Designing a minibinder for poplar peroxiredoxin Q

The surface this binder covers on peroxiredoxin Q, a chloroplast protein from Populus jackii, takes in the start of a helix, several loops bearing hydrophobic side chains, and an arginine on a strand. The starting design, 81 residues long, meets it mainly with its first and third helices. Every structure and binding effect described here is computed, and none has been measured.

Target sequence: SSSVKNTIFAKVNKGQAPPSFTLKDQDGKTLSLSKFKGKPVVVYFYPADETPGCTKQACAFRDSYEKFKKAGAEVVGISGDDPSSHKAFAKKYRLPFTLLSDEGNKIRKEWGVPADLFGTLPGRQTYVLDKKGVVQLIYNNQFQPEKHIDETLKLLQSL

Starting binder: DKRIRKEIKKLRVVRRVLREIRRNGFNEKTKKKIKKILKDARDDFKEDGDEELVMFVEEFKAHVFREYGGGDYDYDFDFDN

In silico complex, binder last:
Amino acid sequence: SSSVKNTIFAKVNKGQAPPSFTLKDQDGKTLSLSKFKGKPVVVYFYPADETPGCTKQACAFRDSYEKFKKAGAEVVGISGDDPSSHKAFAKKYRLPFTLLSDEGNKIRKEWGVPADLFGTLPGRQTYVLDKKGVVQLIYNNQFQPEKHIDETLKLLQSL
Amino acid sequence: DKRIRKEIKKLRVVRRVLREIRRNGFNEKTKKKIKKILKDARDDFKEDGDEELVMFVEEFKAHVFREYGGGDYDYDFDFDN
Repeated sequence: SSSVKNTIFAKVNKGQAPPSFTLKDQDGKTLSLSKFKGKPVVVYFYPADETPGCTKQACAFRDSYEKFKKAGAEVVGISGDDPSSHKAFAKKYRLPFTLLSDEGNKIRKEWGVPADLFGTLPGRQTYVLDKKGVVQLIYNNQFQPEKHIDETLKLLQSL
Repeated sequence: DKRIRKEIKKLRVVRRVLREIRRNGFNEKTKKKIKKILKDARDDFKEDGDEELVMFVEEFKAHVFREYGGGDYDYDFDFDN
């Protein structure tokens, strides 16, 4: 159906392939989720560039980036900020991984990333997809952002 | 239980700040009051050694000033300045 009533977004669950996306990276280049087939990928949704928690999380991913590479995994961060904001954020903190612009928060809504603080704050949720594109981990933790690195590495090392 | 108590502490801070904005707007006077509310909460949580609640306050401050500040944010993450 071509109905405009498809405003209900399906929640992504463990054991499923999530809805695909094509989003711009920090250099303005398009990147589709399907590009990661054949490798594990960490897809992490975060509230906004340069908040203290988002900065701590991004820096923790940066600091462990060699461990993710050894696991054969790609790391991708997603927020509603535009590509120029992502580029500035990545430059300032020397982030070696891709940041994707989910303008309008469409993809986070489609994947069912819950909001926090009673709906006032976009959520912080991380997915690990295996090489077939199937979700193996969904981790939500808003105010201990460094734990996203620990939990994703633990999962990847057990695969 | 510890998790429930943390949720209640966050709720009290969130409600207090949002009520201030709802009643009095987001102007220079209320910004100062909100910063004081958040600084007092952060200092209390820091004294208790609860790093999660300290991060909550810092993230909530950033969110409030981004959401209500009209796009001209100065993220002041140092509550002592």

Each round changes the parent sequence, meaning the best design so far, and is compared with it. All changes are in the binder.

1. What does K10I do? In the binder's first helix, K10 rests against the target's F143. The variant is expected to be a much weaker binder, with no dependable placement on the target. Isoleucine may lack the reach and flexibility of lysine.

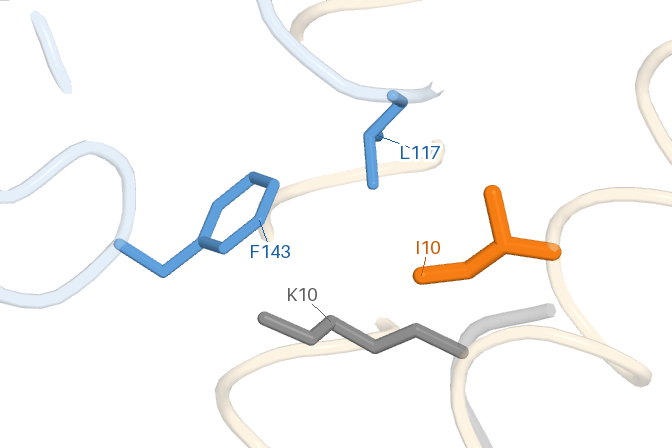
K10I near the target's L117 and F143, with the old side chain gray, the new one orange and target residues blue. These views use one predicted model apiece and draw its polar contacts as dashes; a bond that most other predictions lack is treated as absent in the text.

2. How does A62V fare? A62, in the third helix, touches the target's T51. The change is predicted to be very harmful, and the complex becomes uncertain. There is probably little room for a branched side chain here.

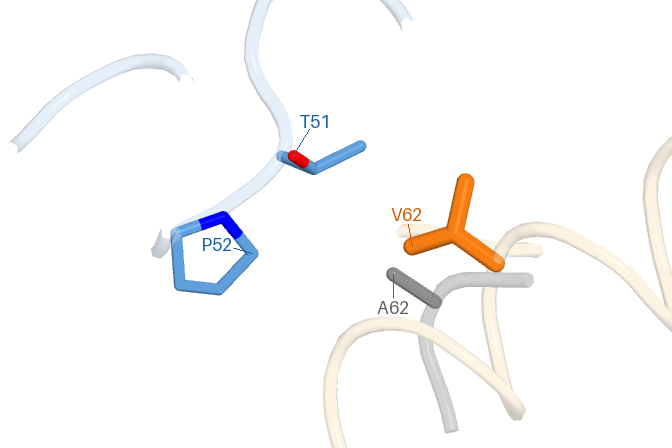
A62V beside the target's T51 and P52.

3. What about two acids, L11E/F56D? L11 in the first helix contacts the target's F118, and F56 in the third contacts its L117 and F143. The pair comes out far behind in the prediction, without a reliable binding mode. Burying charge against hydrophobic groups is a likely cost, though neither change can be blamed alone.

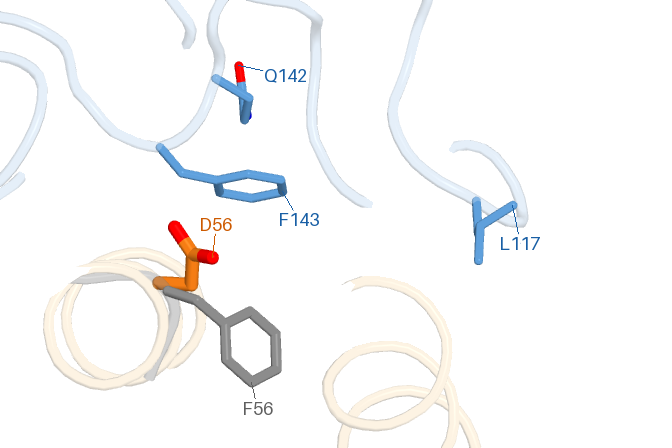
F56D with the target's L117, Q142 and F143.

4. And L11R by itself? This again replaces the leucine at the target's F118. It is predicted to be harmless, with no clear gain, so the parent stays. R11 keeps that contact, perhaps through its long hydrocarbon stem, and binder V14 now touches the target's L117.

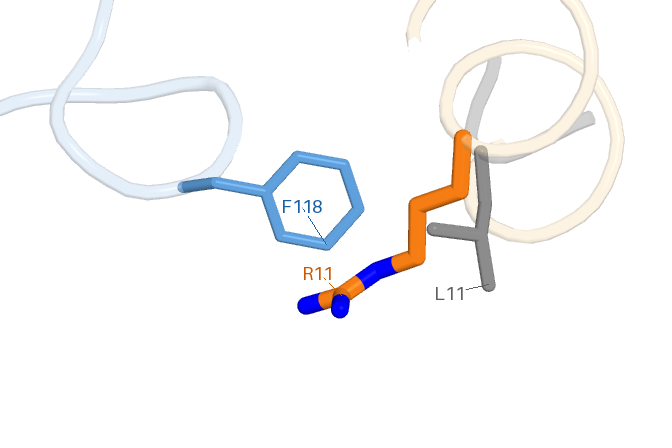
L11R next to the target's F118.

5. What follows from F56Y? It adds a hydroxyl to the ring lying against the target's L117 and F143. The variant is expected to be a weaker binder. Y56 hydrogen-bonds to target T120 and touches D116, L121 and F143, but the binder shifts, and its K10, E52 and M55 each lose a contact. Accommodating the hydroxyl may cost more than the bond returns.

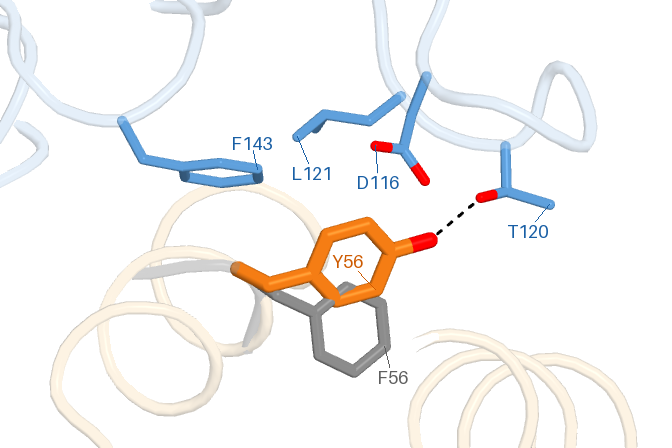
F56Y with the target's D116, T120, L121 and F143, the old binder laid onto the new pose.

6. What happens with E52Q? E52, in the third helix, contacts the target's F143 and Q144. The amide comes out far behind in the prediction. Q52 keeps only F143, and the binder moves, parting its K10 from F143 and its L11 from F118. Target D116 gains a salt bridge with binder K10 but also sits near the like-charged E7. The charge at 52 may help set the pose, though the contacts do not show how.

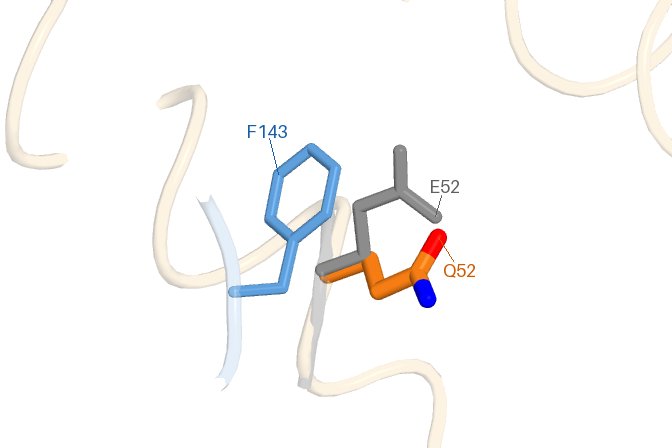
E52Q by the target's F143, the old binder laid onto the new pose.

7. Where does F77H lead? F77 sits in the binder's tail loop and touches the target's P52. The change is predicted to be neutral and is not kept. H77 makes no lasting contact, suggesting that this ring contributes little.

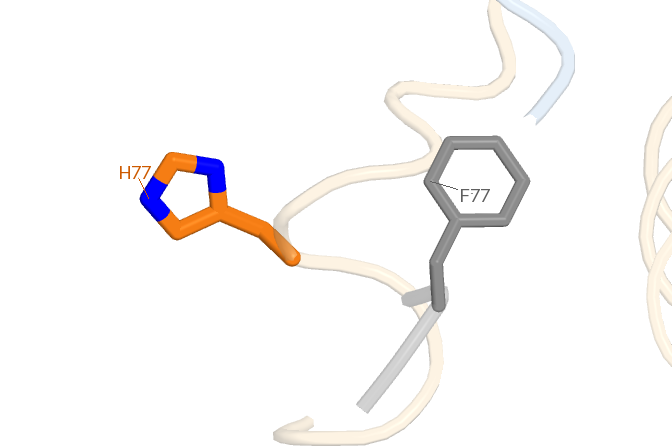
F77H, the old binder laid onto the new pose, with no target residue close enough to draw.

8. How about H63F/R66G in the third helix? H63 touches the target's T120 and L121 and hydrogen-bonds to the T120 backbone; R66 touches target A48 and forms a salt bridge with target D81. The variant is expected to be a far weaker binder, and cannot be placed with confidence. Both polar links are removed and glycine may loosen the helix, but these effects cannot be separated.

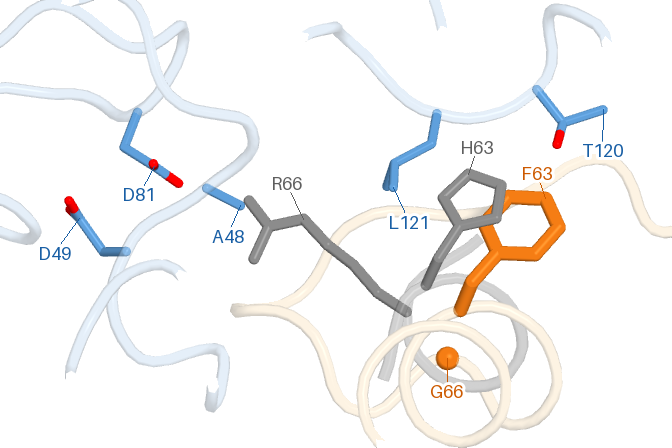
H63F/R66G among the target's A48, D49, D81, T120 and L121.

9. What comes of E52N/F60W? These third-helix residues meet the target at F143 and Q144, and at L117, respectively. Together the changes are predicted to be harmful. N52 retains only F143, W60 lies against target T120, and binder E59 loses its hydrogen bond to target T51 as the pose shifts. The shift resembles round 6, hinting at the lost charge, though tryptophan's bulk may also matter.

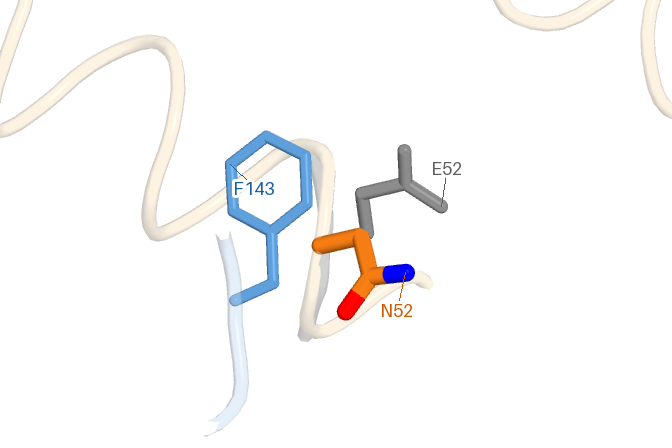
E52N by the target's F143, the old binder laid onto the new pose.

10. What is the effect of E59W? E59, midway along the third helix, hydrogen-bonds to the target's T51 and G53 backbone, forms a salt bridge with R124, and touches P52, G53 and F143. Tryptophan comes out far behind in the prediction, with no trustworthy pose. A bulky ring presumably cannot replace a carboxylate in this polar network.

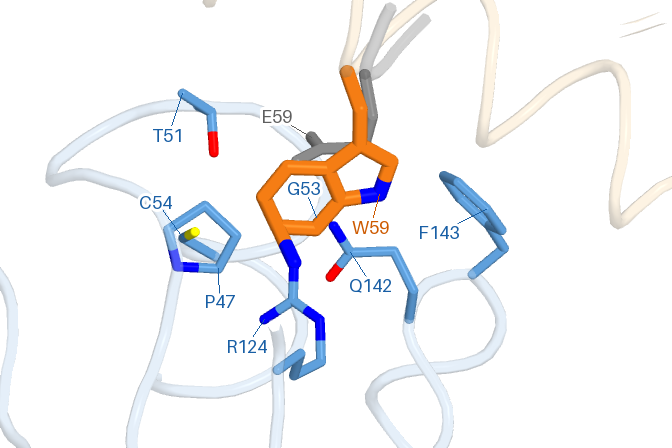
E59W near the target's T51, G53, C54, R124 and F143.

11. How does L11Y compare? It puts a ring where leucine meets the target's F118. The variant is expected to be a stronger binder and becomes the parent sequence. Y11 has the same partner, so the gain may come from broader contact between two aromatic rings.

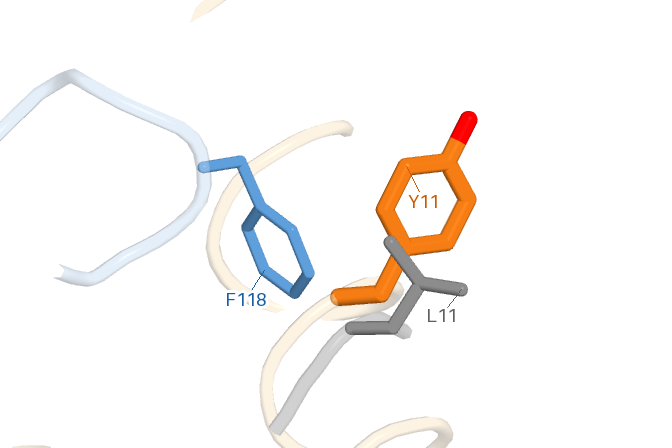
L11Y against the target's F118.

12. What does E59R bring? It reverses the charge of the residue linked to the target's T51, G53 and R124. This is predicted to be very harmful, leaving the binder's position unresolved. Arginine would likely repel R124 and cannot accept glutamate's hydrogen bonds.

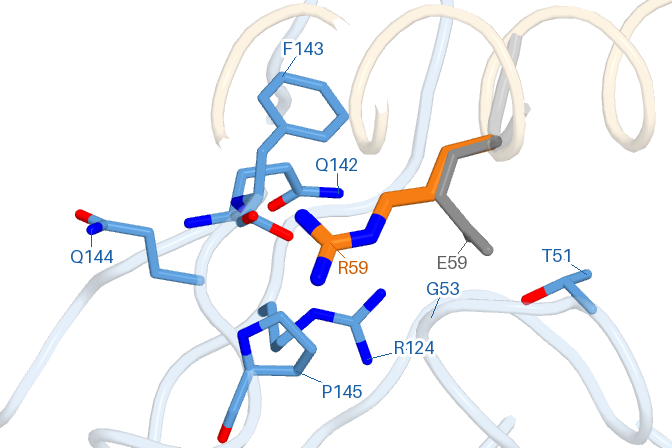
E59R near the target's T51, G53, R124 and F143, the variant laid onto the earlier design's pose.

13. What about Y75Q? In the current parent, Y75 of the tail loop lies against the target's E50 and T51. The variant comes out far behind in the prediction, and no convincing complex emerges. The ring may help brace the tail against the target.

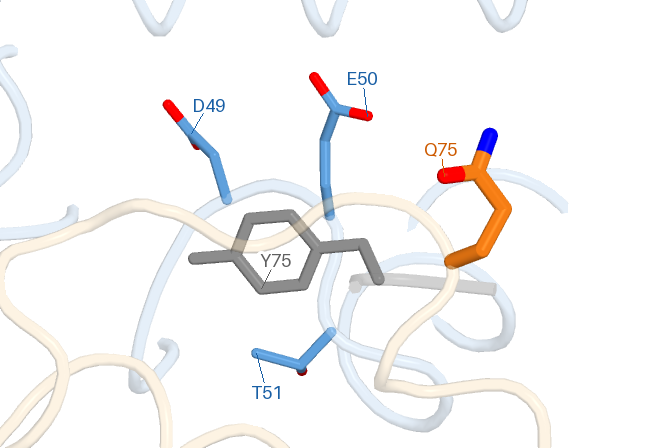
Y75Q near the target's D49, E50 and T51, the variant laid onto the earlier design's pose.

14. How does M55L turn out? From the third helix, M55 touches the target's P52, G53, F143 and P145. Leucine is expected to make a weaker binder. It keeps those partners, but binder E59 loses touch with P52. Unbranched methionine may simply fit the space better.

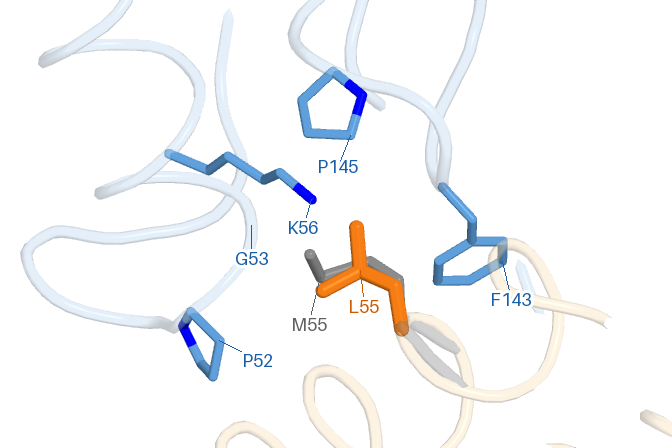
M55L among the target's P52, G53, K56, F143 and P145.

15. What does Y11V do? It trades the ring at the target's F118 for a small hydrophobic group. The change is predicted to be very harmful. V11 still touches F118, but binder V14 no longer does. Since leucine, arginine and tyrosine all do better, reach seems to matter more than hydrophobicity alone.

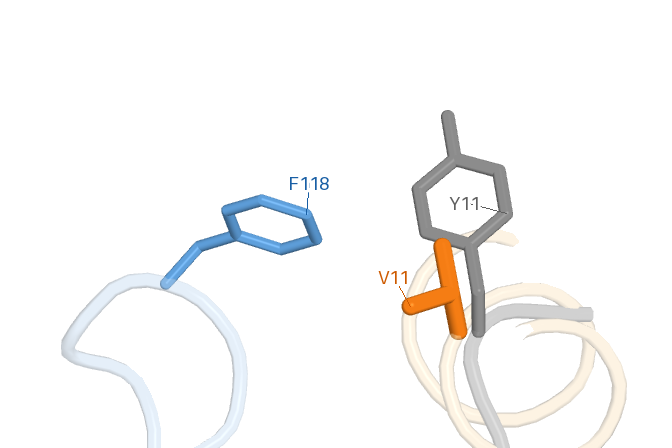
Y11V beside the target's F118.

16. And Y11S/A62L? Y11 contacts the target's F118, and A62 its T51. The pair comes out far behind in the prediction, with the docking left uncertain. Shrinking 11 and enlarging 62 echo rounds 15 and 2, so either could be responsible.

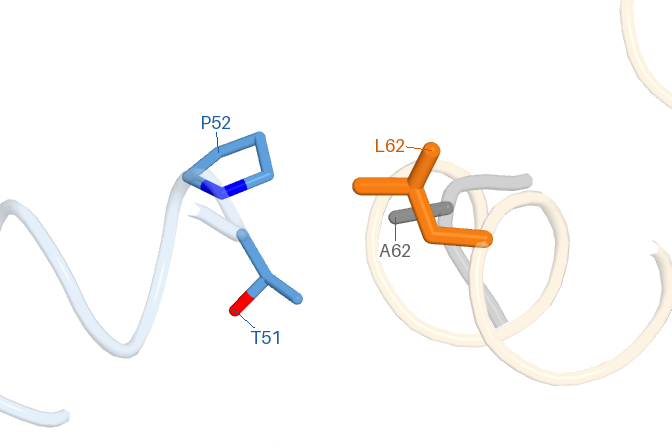
A62L beside the target's T51 and P52.

17. What happens with E7Y? E7, in the first helix, only grazes the target's F118. The variant is expected to be a weaker binder. Y7 does settle against F118, so the contacts do not explain the loss.

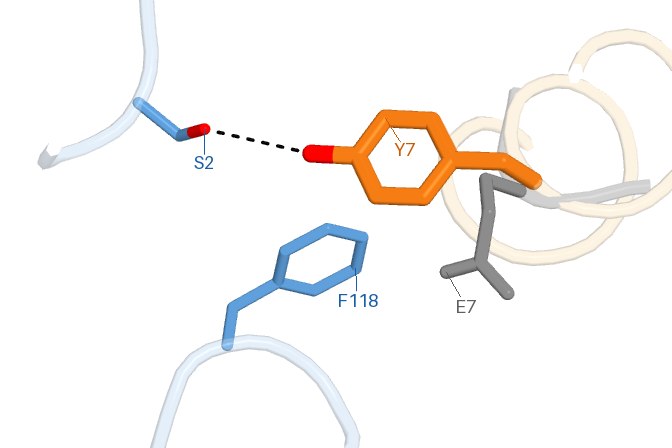
E7Y with the target's S2 and F118.

18. Where does E28K/F56M land? E28, in the second helix, has no stable contact with the target, while F56 meets its L117 and F143. The pair is predicted to be helpful, and both changes join the parent sequence. M56 keeps those partners, binder K10 adds target L117 and F118, and K28 stays clear of the interface. Flexible methionine may let the first helix settle closer, but neither change is tested alone.

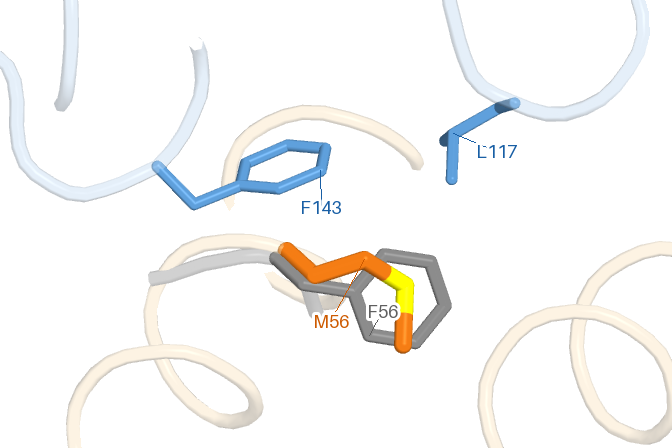
F56M with the target's L117 and F143.

19. What is the effect of N81D? N81 ends the binder's tail and has no regular partner on the target. The variant comes out ahead in the prediction and is kept. The new aspartate has no steady partner either, so the contacts offer no explanation.

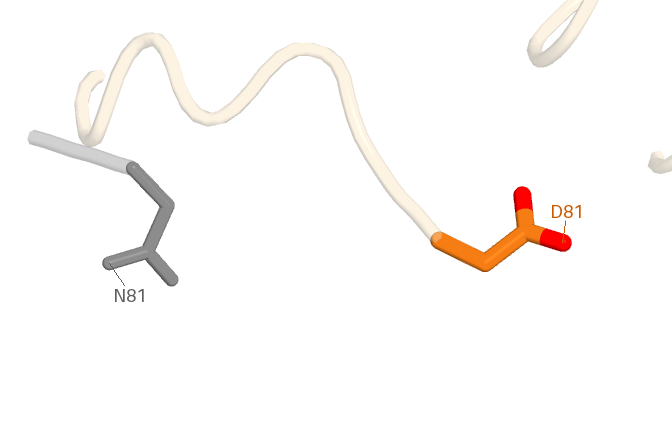
N81D, the old binder laid onto the new pose, with no target residue close enough to draw.

The best design carries L11Y/E28K/F56M/N81D. It is expected to be a much stronger binder than the start, and its interface is modelled with confidence.

Final binder: DKRIRKEIKKYRVVRRVLREIRRNGFNKKTKKKIKKILKDARDDFKEDGDEELVMMVEEFKAHVFREYGGGDYDYDFDFDD

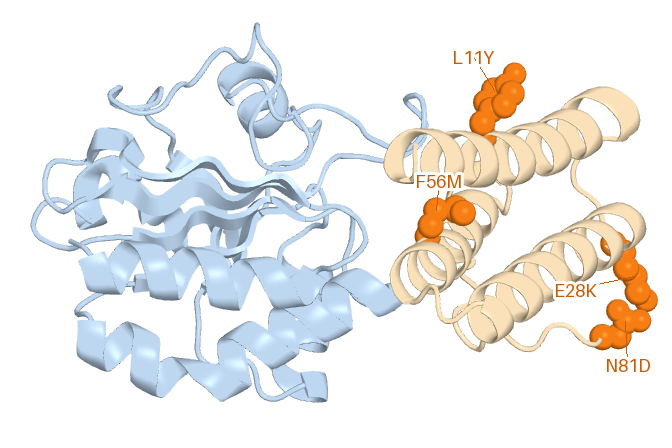
The final complex, target pale blue and binder pale orange, with side chains that differ from the start as orange spheres.

What does this target want? The predictions favor a polar anchor beside a closely fitted hydrophobic patch. The anchor is binder E59, joined to the target's T51, G53 and R124. Binder H63 and R66 add links to the target's T120 backbone and D81, although they are only tested together.

Around the target's L117, F118, F143 and P145, the predictions favor long side chains on the binder: lysine at 10, tyrosine at 11 and methionine at 55. Methionine also suits 56, at least alongside K28, while V14 and F60 complete the patch. They further favor glutamate at 52, tiny alanine at 62 and tyrosine at 75, whose contact is not a steady part of the final model.

The changes to avoid, by these predictions, are bulk or positive charge at 59, larger residues at 62, short ones at 11, branching at 10 or 55, an amide at 52 or 75, and tyrosine at 7 or 56. An added contact does not by itself mean stronger predicted binding.